User: The target is a type II toxin-antitoxin system RelE/ParE family toxin from Cytophagales.

Target sequence: MIVARVIWTEEAFVDLECIHEFIAQHSPKNAHQIIQNILSRTHQLEEFPQSGAIEQTLVKRNQEYRYLVEGNYKIIYSYHAQIQTVYIKVIFDTRSDPEELLKVT

Starting antibody Fv, with heavy (HC) and light (LC) chains each numbered sequentially: VH: EVQLVESGGGLVQPGGSLRLSCAASGFKFRRYSIHWVRQAPGKGLEWVASILSFVDDKYYADSVKGRFTISADTSKNTAYLQMNSLRAEDTAVYYCARLLHMEVPGIDLAYWGQGTLVTVSS VL: DIQMTQSPSSLSASVGDRVTITCRASQSISNWLAWYQQKPGKAPKLLIYSASTLQSGVPSRFSGSRSGTDFTLTISSLQPEDFATYYCQQRGNPTTSITTFGQGTKVEIK

Computed backbone of the complex, before any changes:
Amino acid sequence: MIVARVIWTEEAFVDLECIHEFIAQHSPKNAHQIIQNILSRTHQLEEFPQSGAIEQTLVKRNQEYRYLVEGNYKIIYSYHAQIQTVYIKVIFDTRSDPEELLKVT
Amino acid sequence: EVQLVESGGGLVQPGGSLRLSCAASGFKFRRYSIHWVRQAPGKGLEWVASILSFVDDKYYADSVKGRFTISADTSKNTAYLQMNSLRAEDTAVYYCARLLHMEVPGIDLAYWGQGTLVTVSS
Amino acid sequence: DIQMTQSPSSLSASVGDRVTITCRASQSISNWLAWYQQKPGKAPKLLIYSASTLQSGVPSRFSGSRSGTDFTLTISSLQPEDFATYYCQQRGNPTTSITTFGQGTKVEIK
């Protein structure tokens, strides 16, 4: 069975921090819960790194990007099978402009 | 450069309390789990507790639950281990350590402090 | 709770020997195992993570492997600086932070 490591990029962790800060201005409890839900959602990628849907806005890239959905957020990741590693690239608010995903590097 | 420096060890009687500090520098403190690992004289390594201060996630070994409290002050880049109801078997060198990667959860402790000795004796 | 059984508890070897140290998990832990080296009076040093990935700066004579719940650290040709105590560490359930170390293996000069 495949078991992958799940490593957060600095950019993705900055996204988490921004989400937390924004929500915590009005509800620290809700901010904590949302971040926990996002972190928990990514654990499935350890056993099932290809379980996310393909991110169609990024199909022209050399790297295949996939996503999971948690609440209002898409968790954009790439899976690198040769080293059995998932990189969490971006946490995207689905209520935002989808063209912002084109900034993923 | 990543640095971790433990302090606060010393001699304490059974039933007493002690607070250890782990002062961190050279990295974004909120983004990495900080772990306490102890080693009794002549014995092996035992994980004690961990914290990810960004979300205040705390975990404890069964041997210390209810007696030890891990915490952090992100403004000072410092983690703490409050040890209460100390027992002779808590005598050890206490290390703090940081993960290799921004991994949640992770176990790979790549950066370690020098350790601080806690002695619990009558 | 997952138990780690590390063996042997100690061994004597000569420079140039092939040394093998084993950790067995009481249940599946996938590849979530690390190996550490510790010299007296010093903090542990990470050697290998994810069962077989060599940490940066660690000599290539160190390697790790997995067979089911059995994990092996191998030193292909023991050097004088390799006399130390070695520990495995596991996370167990990939959704928790609970971790345990093996009991340690002391490698001594023959």

Expert: Every structure and outcome here comes from computational prediction, with nothing measured in an experiment.

User: The first step is HC Asp108Glu. What does it do?

Expert: HC Asp108, in CDR-H3, forms a salt bridge with target Arg5. The mutation is predicted to be helpful and gives the new template. Glutamate keeps the bridge, and its extra methylene probably lets the charges meet more comfortably.

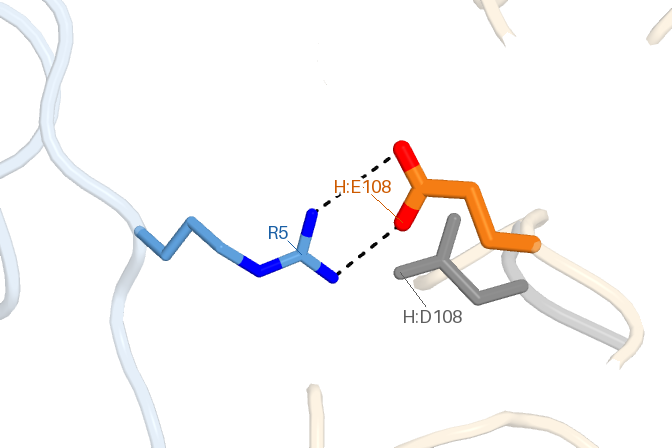
HC Asp108Glu beside target Arg5, with the old side chain gray, the new one orange and target residues blue. The close-ups each come from a single predicted structure, whose polar contacts are dashed; the discussion ignores those that don't recur across predictions.

User: What about HC Phe54His?

Expert: HC Phe54, in CDR-H2, nestles among target Phe13, Leu16, Glu17, His20 and Ile35. Histidine here is predicted to be very harmful, so the template stays. The model can no longer place the antibody reliably. A smaller, more polar ring likely suits this largely hydrophobic patch poorly.

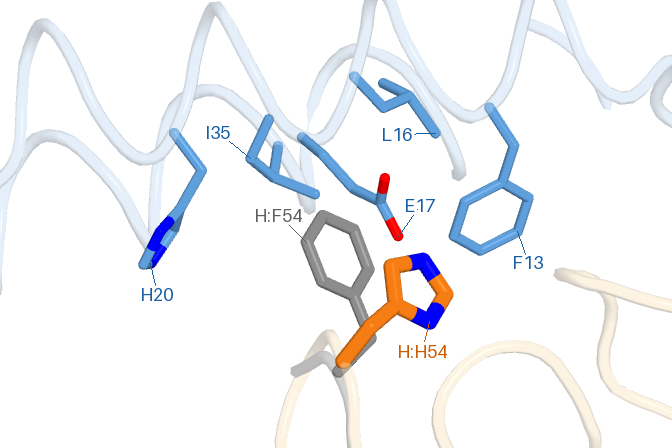
HC Phe54His laid onto the template's pose, with target Phe13, Leu16, Glu17, His20 and Ile35.

User: And HC Glu103Tyr?

Expert: HC Glu103, in CDR-H3, pairs with target Arg5 and lies against Ile7. The prediction is that tyrosine is very harmful, and it is dropped. No dependable binding arrangement emerges, plausibly because a bulky neutral ring replaces a charge partner of Arg5.

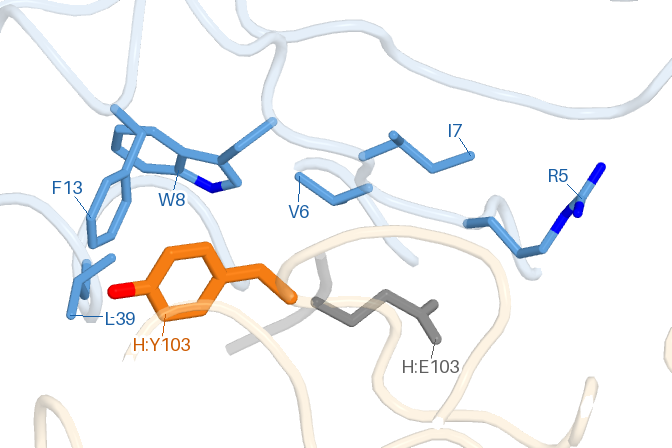
HC Glu103Tyr with target Arg5, Val6, Ile7, Trp8, Phe13 and Leu39.

User: How does HC Val104Ile fare?

Expert: HC Val104, next along the loop, rests on target Leu39. This mutation is predicted to be helpful and joins the template. Isoleucine keeps Leu39 and also reaches target Trp8 and Phe13, while HC Met102 picks up target Thr9. The added carbon seems to fill hydrophobic space that valine leaves open.

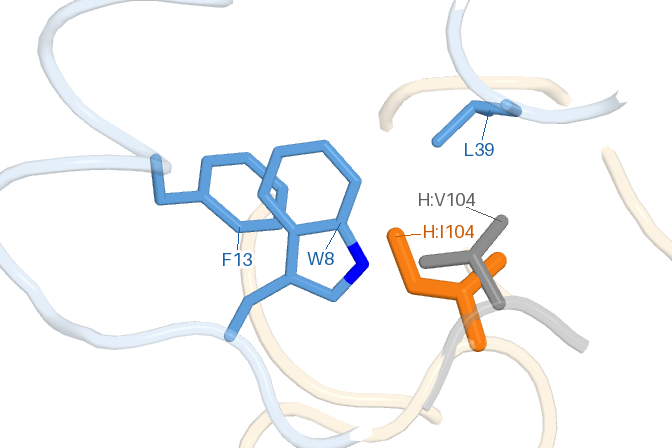
HC Val104Ile with target Trp8, Phe13 and Leu39.

User: What happens with HC Tyr32Ser?

Expert: HC Tyr32, in CDR-H1, has no consistent contact with the target. Serine is predicted to be very harmful and is not kept. The pose becomes uncertain, which direct contacts do not explain. The ring may support the neighbouring binding loops.

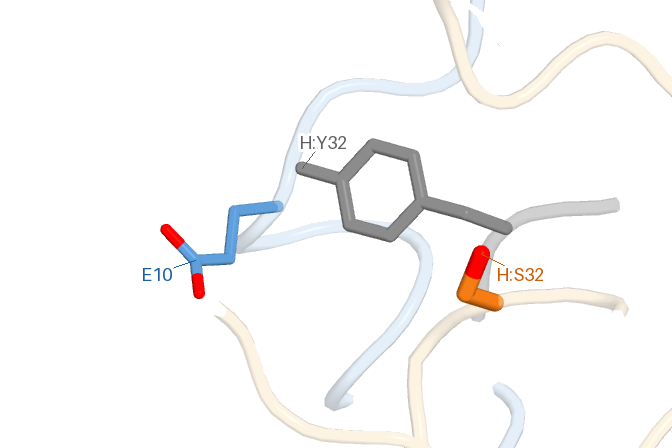
HC Tyr32Ser with target Glu10.

User: What about HC Arg31Lys + HC Phe54Arg?

Expert: HC Arg31, in CDR-H1, leans on target Phe13 and forms a salt bridge with Glu17, while HC Phe54 occupies the patch around target Leu16 and Ile35. Together the mutations are predicted to be very harmful, leaving the template unchanged. The model finds no convincing complex. Putting a charge into that hydrophobic patch is a likely cost, but the effect of lysine cannot be separated from it.

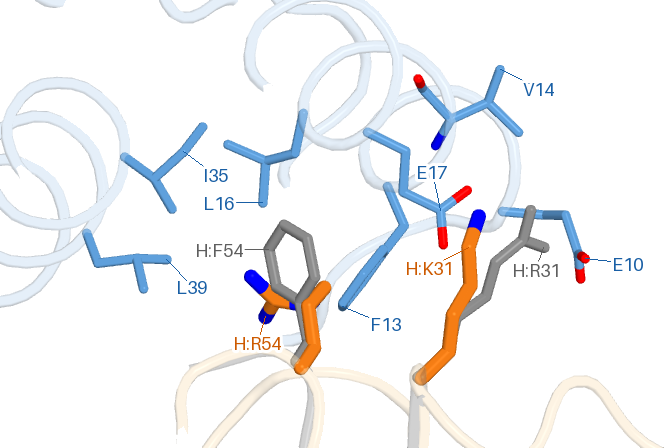
HC Arg31Lys + HC Phe54Arg laid onto the template's pose, with target residues including Glu10, Phe13, Leu16, Glu17 and Ile35.

User: And HC Phe54Tyr + LC Asn31Phe + LC Ser50Tyr?

Expert: HC Phe54 sits in the same patch, LC Asn31 in CDR-L1 grazes target Gln84, and LC Ser50 in CDR-L2 hydrogen-bonds to target Arg5. The combination is predicted to be very harmful and is discarded. Its placement is unreliable. A hydroxyl in the patch or crowding by the new LC rings could be responsible, and this step cannot tell which.

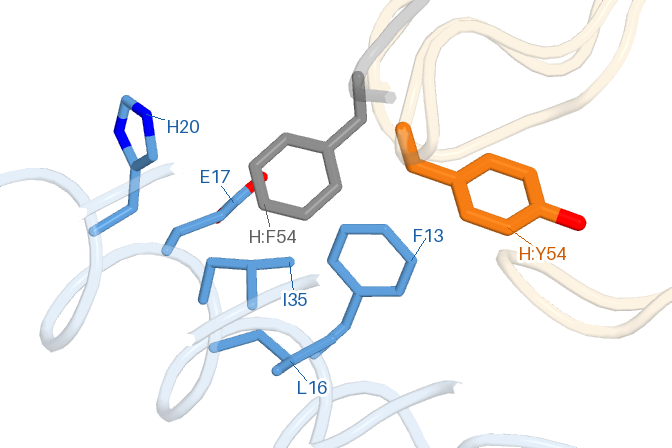
HC Phe54Tyr laid onto the template's pose, with target Phe13, Leu16, Glu17, His20 and Ile35.

User: What does HC Phe54Gln do?

Expert: It removes the ring that meets target Phe13, Leu16, Glu17, His20 and Ile35. That is predicted to be very harmful, so phenylalanine stays. Again no trustworthy pose results. A flexible polar amide presumably cannot replace a broad nonpolar face.

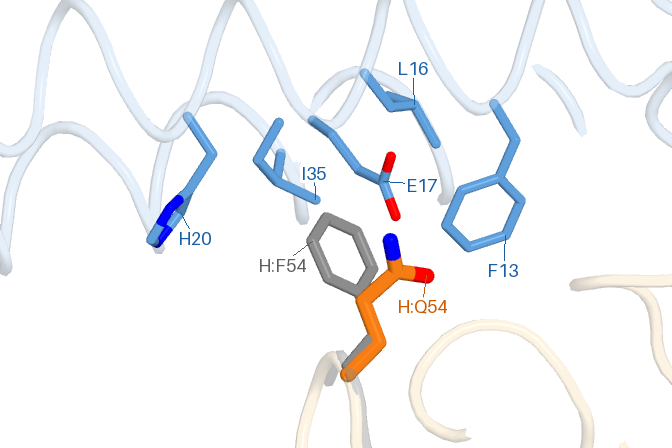
HC Phe54Gln laid onto the template's pose, with target Phe13, Leu16, Glu17, His20 and Ile35.

User: How about HC His101Phe + HC Pro105Tyr?

Expert: Both are in CDR-H3, where His101 lies on target Ile7 and Pro105 just brushes target His43. The pair is predicted to be helpful, and both enter the template. HC Phe101 covers target Arg5 as well as Ile7, while HC Tyr105 still only brushes His43. Elsewhere, HC Lys28 gains a salt bridge to target Glu10, and HC Met102 loses its packing against target Trp8. A nonpolar ring may suit Ile7 and the stem of Arg5, though neither mutation is tested alone.

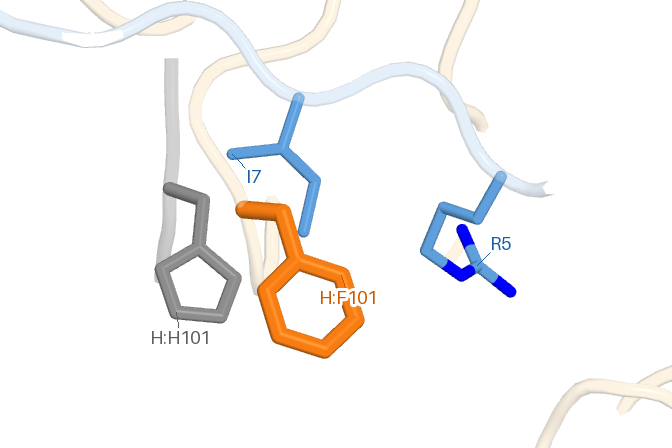
HC His101Phe with target Arg5 and Ile7.

User: What about LC Ile29Phe?

Expert: LC Ile29, in CDR-L1, makes no lasting target contact. Phenylalanine is predicted to be harmless but no improvement, so it is not adopted. The ring skims target Met1, Ile2 and Val3, and HC Met102 regains target Trp8. Meanwhile, the salt bridges from HC Lys28 to target Glu10 and HC Arg30 to target Glu17 disappear. Gains and losses may cancel.

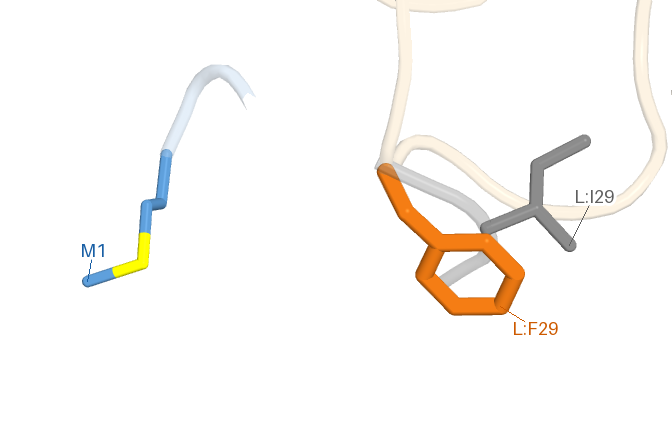
LC Ile29Phe with target Met1.

User: And LC Ser97Pro?

Expert: LC Ser97, in CDR-L3, does not regularly meet the target. The change is predicted to be neutral, and the template keeps serine. Proline makes no steady contact either, and the loop apparently tolerates its rigidity.

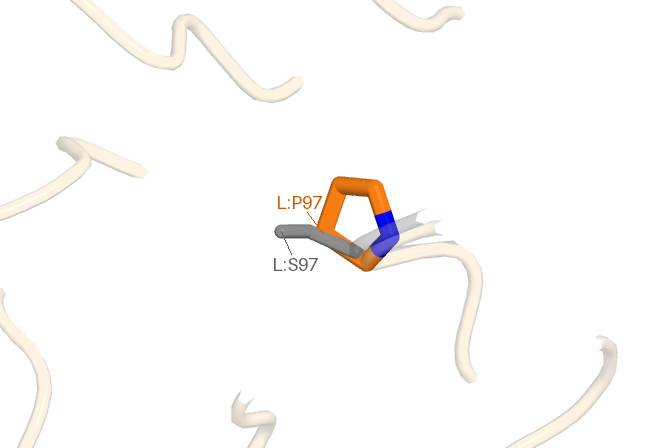
LC Ser97Pro, with no target residue near enough to draw.

User: What comes of HC Lys28Thr + HC Leu52Phe + LC Trp32His?

Expert: HC Lys28, in CDR-H1, forms a salt bridge with target Glu10. HC Leu52, in CDR-H2, has no stable contact, and LC Trp32, in CDR-L1, lies against target Val3 and Arg5. This set is predicted to be helpful and becomes the template.

HC Phe52 now meets target Phe13, HC Thr28 gives up the bridge and grazes target Glu17, and LC His32 retains only Arg5. HC Met102 recovers target Trp8, while HC Asp57 loses a hydrogen bond to target Gln36. The new aromatic contact may outweigh the losses, but no single mutation can be credited.

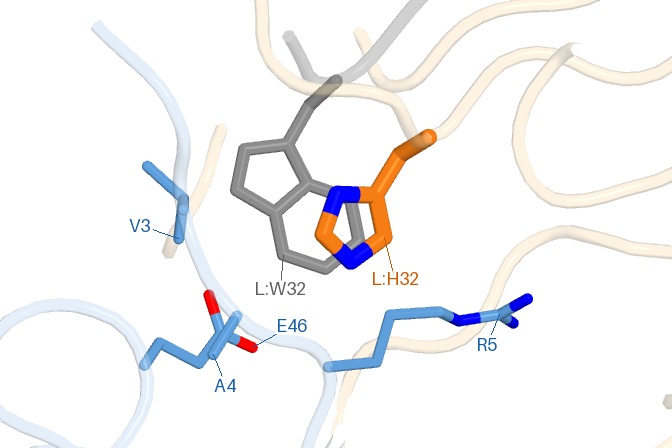
LC Trp32His with target Val3, Ala4, Arg5 and Glu46.

User: What does LC Ile29Phe do on this template?

Expert: LC Ile29 now lightly touches target Met1. The mutation is once more predicted to be harmless, without gain, and is left out. The ring skims target Met1, Ile2 and Val3, while LC Ser30 slips off Val3. Such glancing contacts seem to add little.

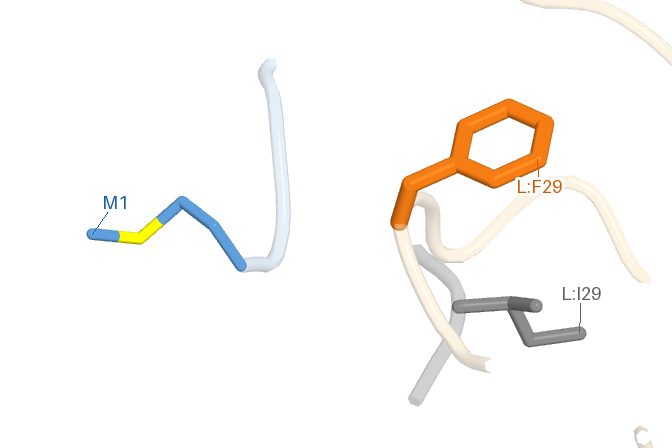
LC Ile29Phe with target Met1.

User: And HC Glu108Asn + LC Asn31Ala?

Expert: HC Glu108 holds a salt bridge to target Arg5, and LC Asn31 grazes target Gln84. The pair is predicted to be harmful, so both original residues stay. HC Asn108 hardly reaches Arg5 and LC Ala31 has no steady contact, although LC Tyr49 now meets Arg5 and HC Asp57 regains target Gln36. The lost charge pairing is the likelier cause, but alanine may contribute.

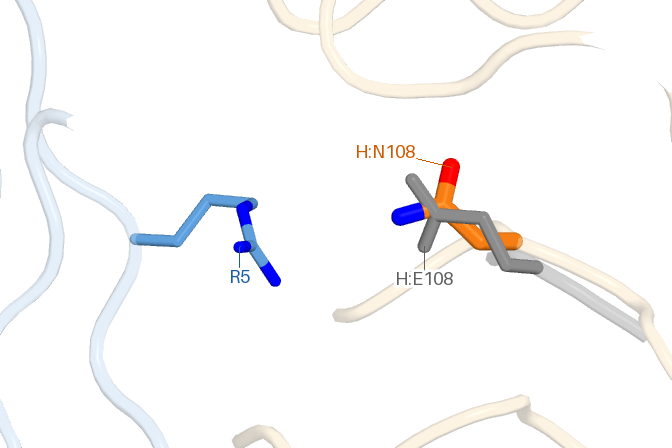
HC Glu108Asn with target Arg5.

User: What about LC Thr95Gly?

Expert: LC Thr95, in CDR-L3, has only a faint contact with target His43. Glycine is predicted to be harmless, with no advantage, and is not carried forward. The faint contact persists. LC Pro94 loses its backbone hydrogen bond to His43 while LC Asn31 gains a hydrogen bond to target Gln84, perhaps an even trade.

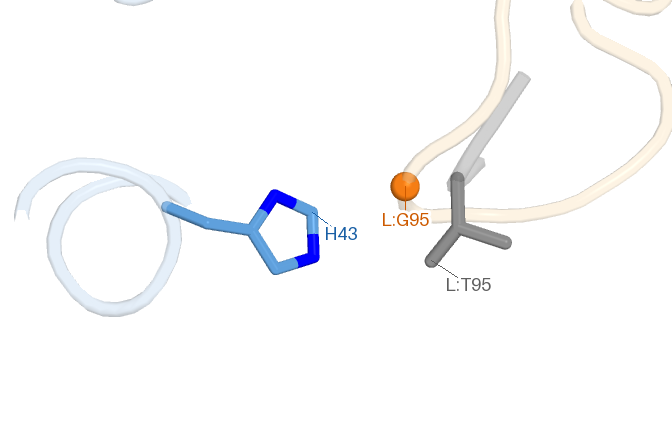
LC Thr95Gly with target His43.

User: How does HC Phe29Leu fare?

Expert: HC Phe29, in CDR-H1, has no regular target contact. The predicted effect is neutral, so the template stands. Leucine also stays clear of the target and probably fills the same structural role adequately.

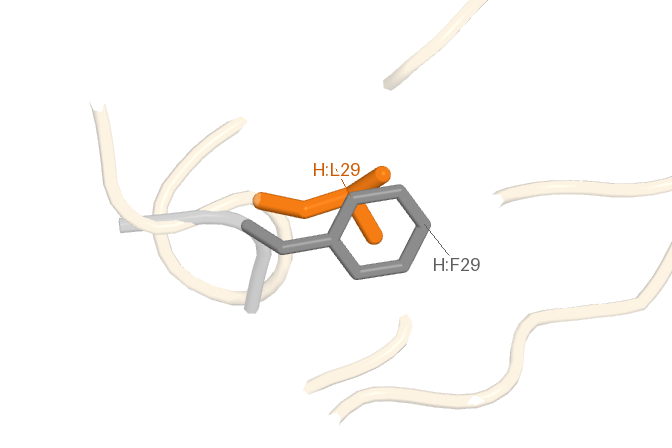
HC Phe29Leu, with no target residue near enough to draw.

User: And HC Phe54Leu?

Expert: HC Phe54 still spans target Phe13, Leu16, Glu17, His20 and Ile35. Leucine is predicted to be very harmful and is rejected. It only grazes Phe13 and Leu16, although HC Val55 gains contact with Ile35. Alongside histidine and glutamine, this suggests that the patch needs the size and flat shape of phenylalanine as well as its hydrophobicity.

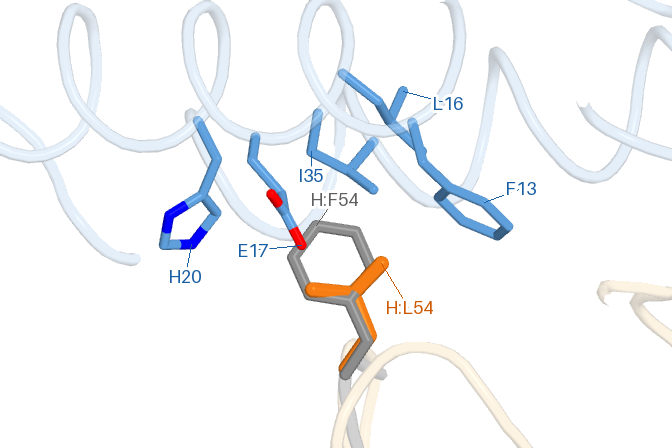
HC Phe54Leu with target Phe13, Leu16, Glu17, His20 and Ile35.

User: What happens with HC Glu103Asp?

Expert: HC Glu103 bridges to target Arg5 and rests against Ile7. Shortening it is predicted to be harmful, so glutamate remains. Aspartate keeps the bridge but loses Ile7 and sits close to the like charge of target Glu46. HC Met102 also loses target Phe13, despite gains by HC Val55 and Asp57. Taken with the tyrosine result, this position appears to need both negative charge and glutamate's reach.

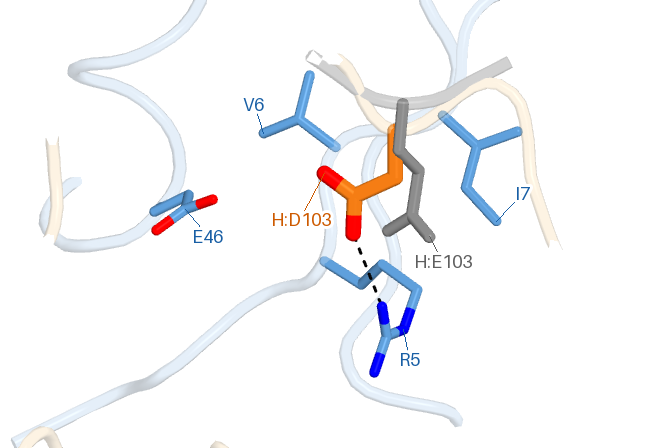
HC Glu103Asp with target Arg5, Val6, Ile7 and Glu46.

User: Which design is best overall?

Expert: It is the template carrying HC Lys28Thr + HC Leu52Phe + HC His101Phe + HC Val104Ile + HC Pro105Tyr + HC Asp108Glu + LC Trp32His. It is predicted to be far better than the start, with a confidently modelled interface.

Its sequence is: VH: EVQLVESGGGLVQPGGSLRLSCAASGFTFRRYSIHWVRQAPGKGLEWVASIFSFVDDKYYADSVKGRFTISADTSKNTAYLQMNSLRAEDTAVYYCARLLFMEIYGIELAYWGQGTLVTVSS VL: DIQMTQSPSSLSASVGDRVTITCRASQSISNHLAWYQQKPGKAPKLLIYSASTLQSGVPSRFSGSRSGTDFTLTISSLQPEDFATYYCQQRGNPTTSITTFGQGTKVEIK

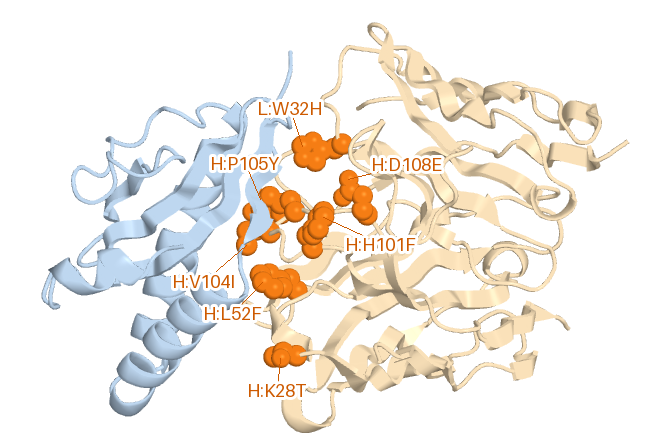
The whole final complex, with the target pale blue, the binder pale orange and side chains that differ from the start as orange spheres.

User: What does this target want from a binder?

Expert: The predictions favor hydrophobic coverage of the helical face around target Phe13. Phenylalanine at HC 54 fits best, spanning Phe13, Leu16, Glu17, His20 and Ile35. Isoleucine at HC 104 suits target Leu39, and HC Phe52, introduced with other mutations, adds contact with Phe13. HC Met102 lies along target Trp8, Thr9, Glu10 and Phe13, with a backbone hydrogen bond to Trp8.

They also favor long acidic side chains around target Arg5, with glutamate preferred to aspartate at both HC 103 and HC 108. HC Phe101, LC His32 and a hydrogen bond from LC Ser50 complete that site. The target's acidic residues are met by arginines: HC Arg30 and Arg31 at Glu17, and LC Arg91 at Glu46.

The changes to avoid are smaller or more polar residues at HC 54, removing the charges that face target Arg5, placing an acid close to target Glu46, and cutting HC Tyr32 down to serine despite its lack of steady contact. The substitutions tried at HC 29 and LC 29, 95 and 97 are tolerated but bring no predicted gain.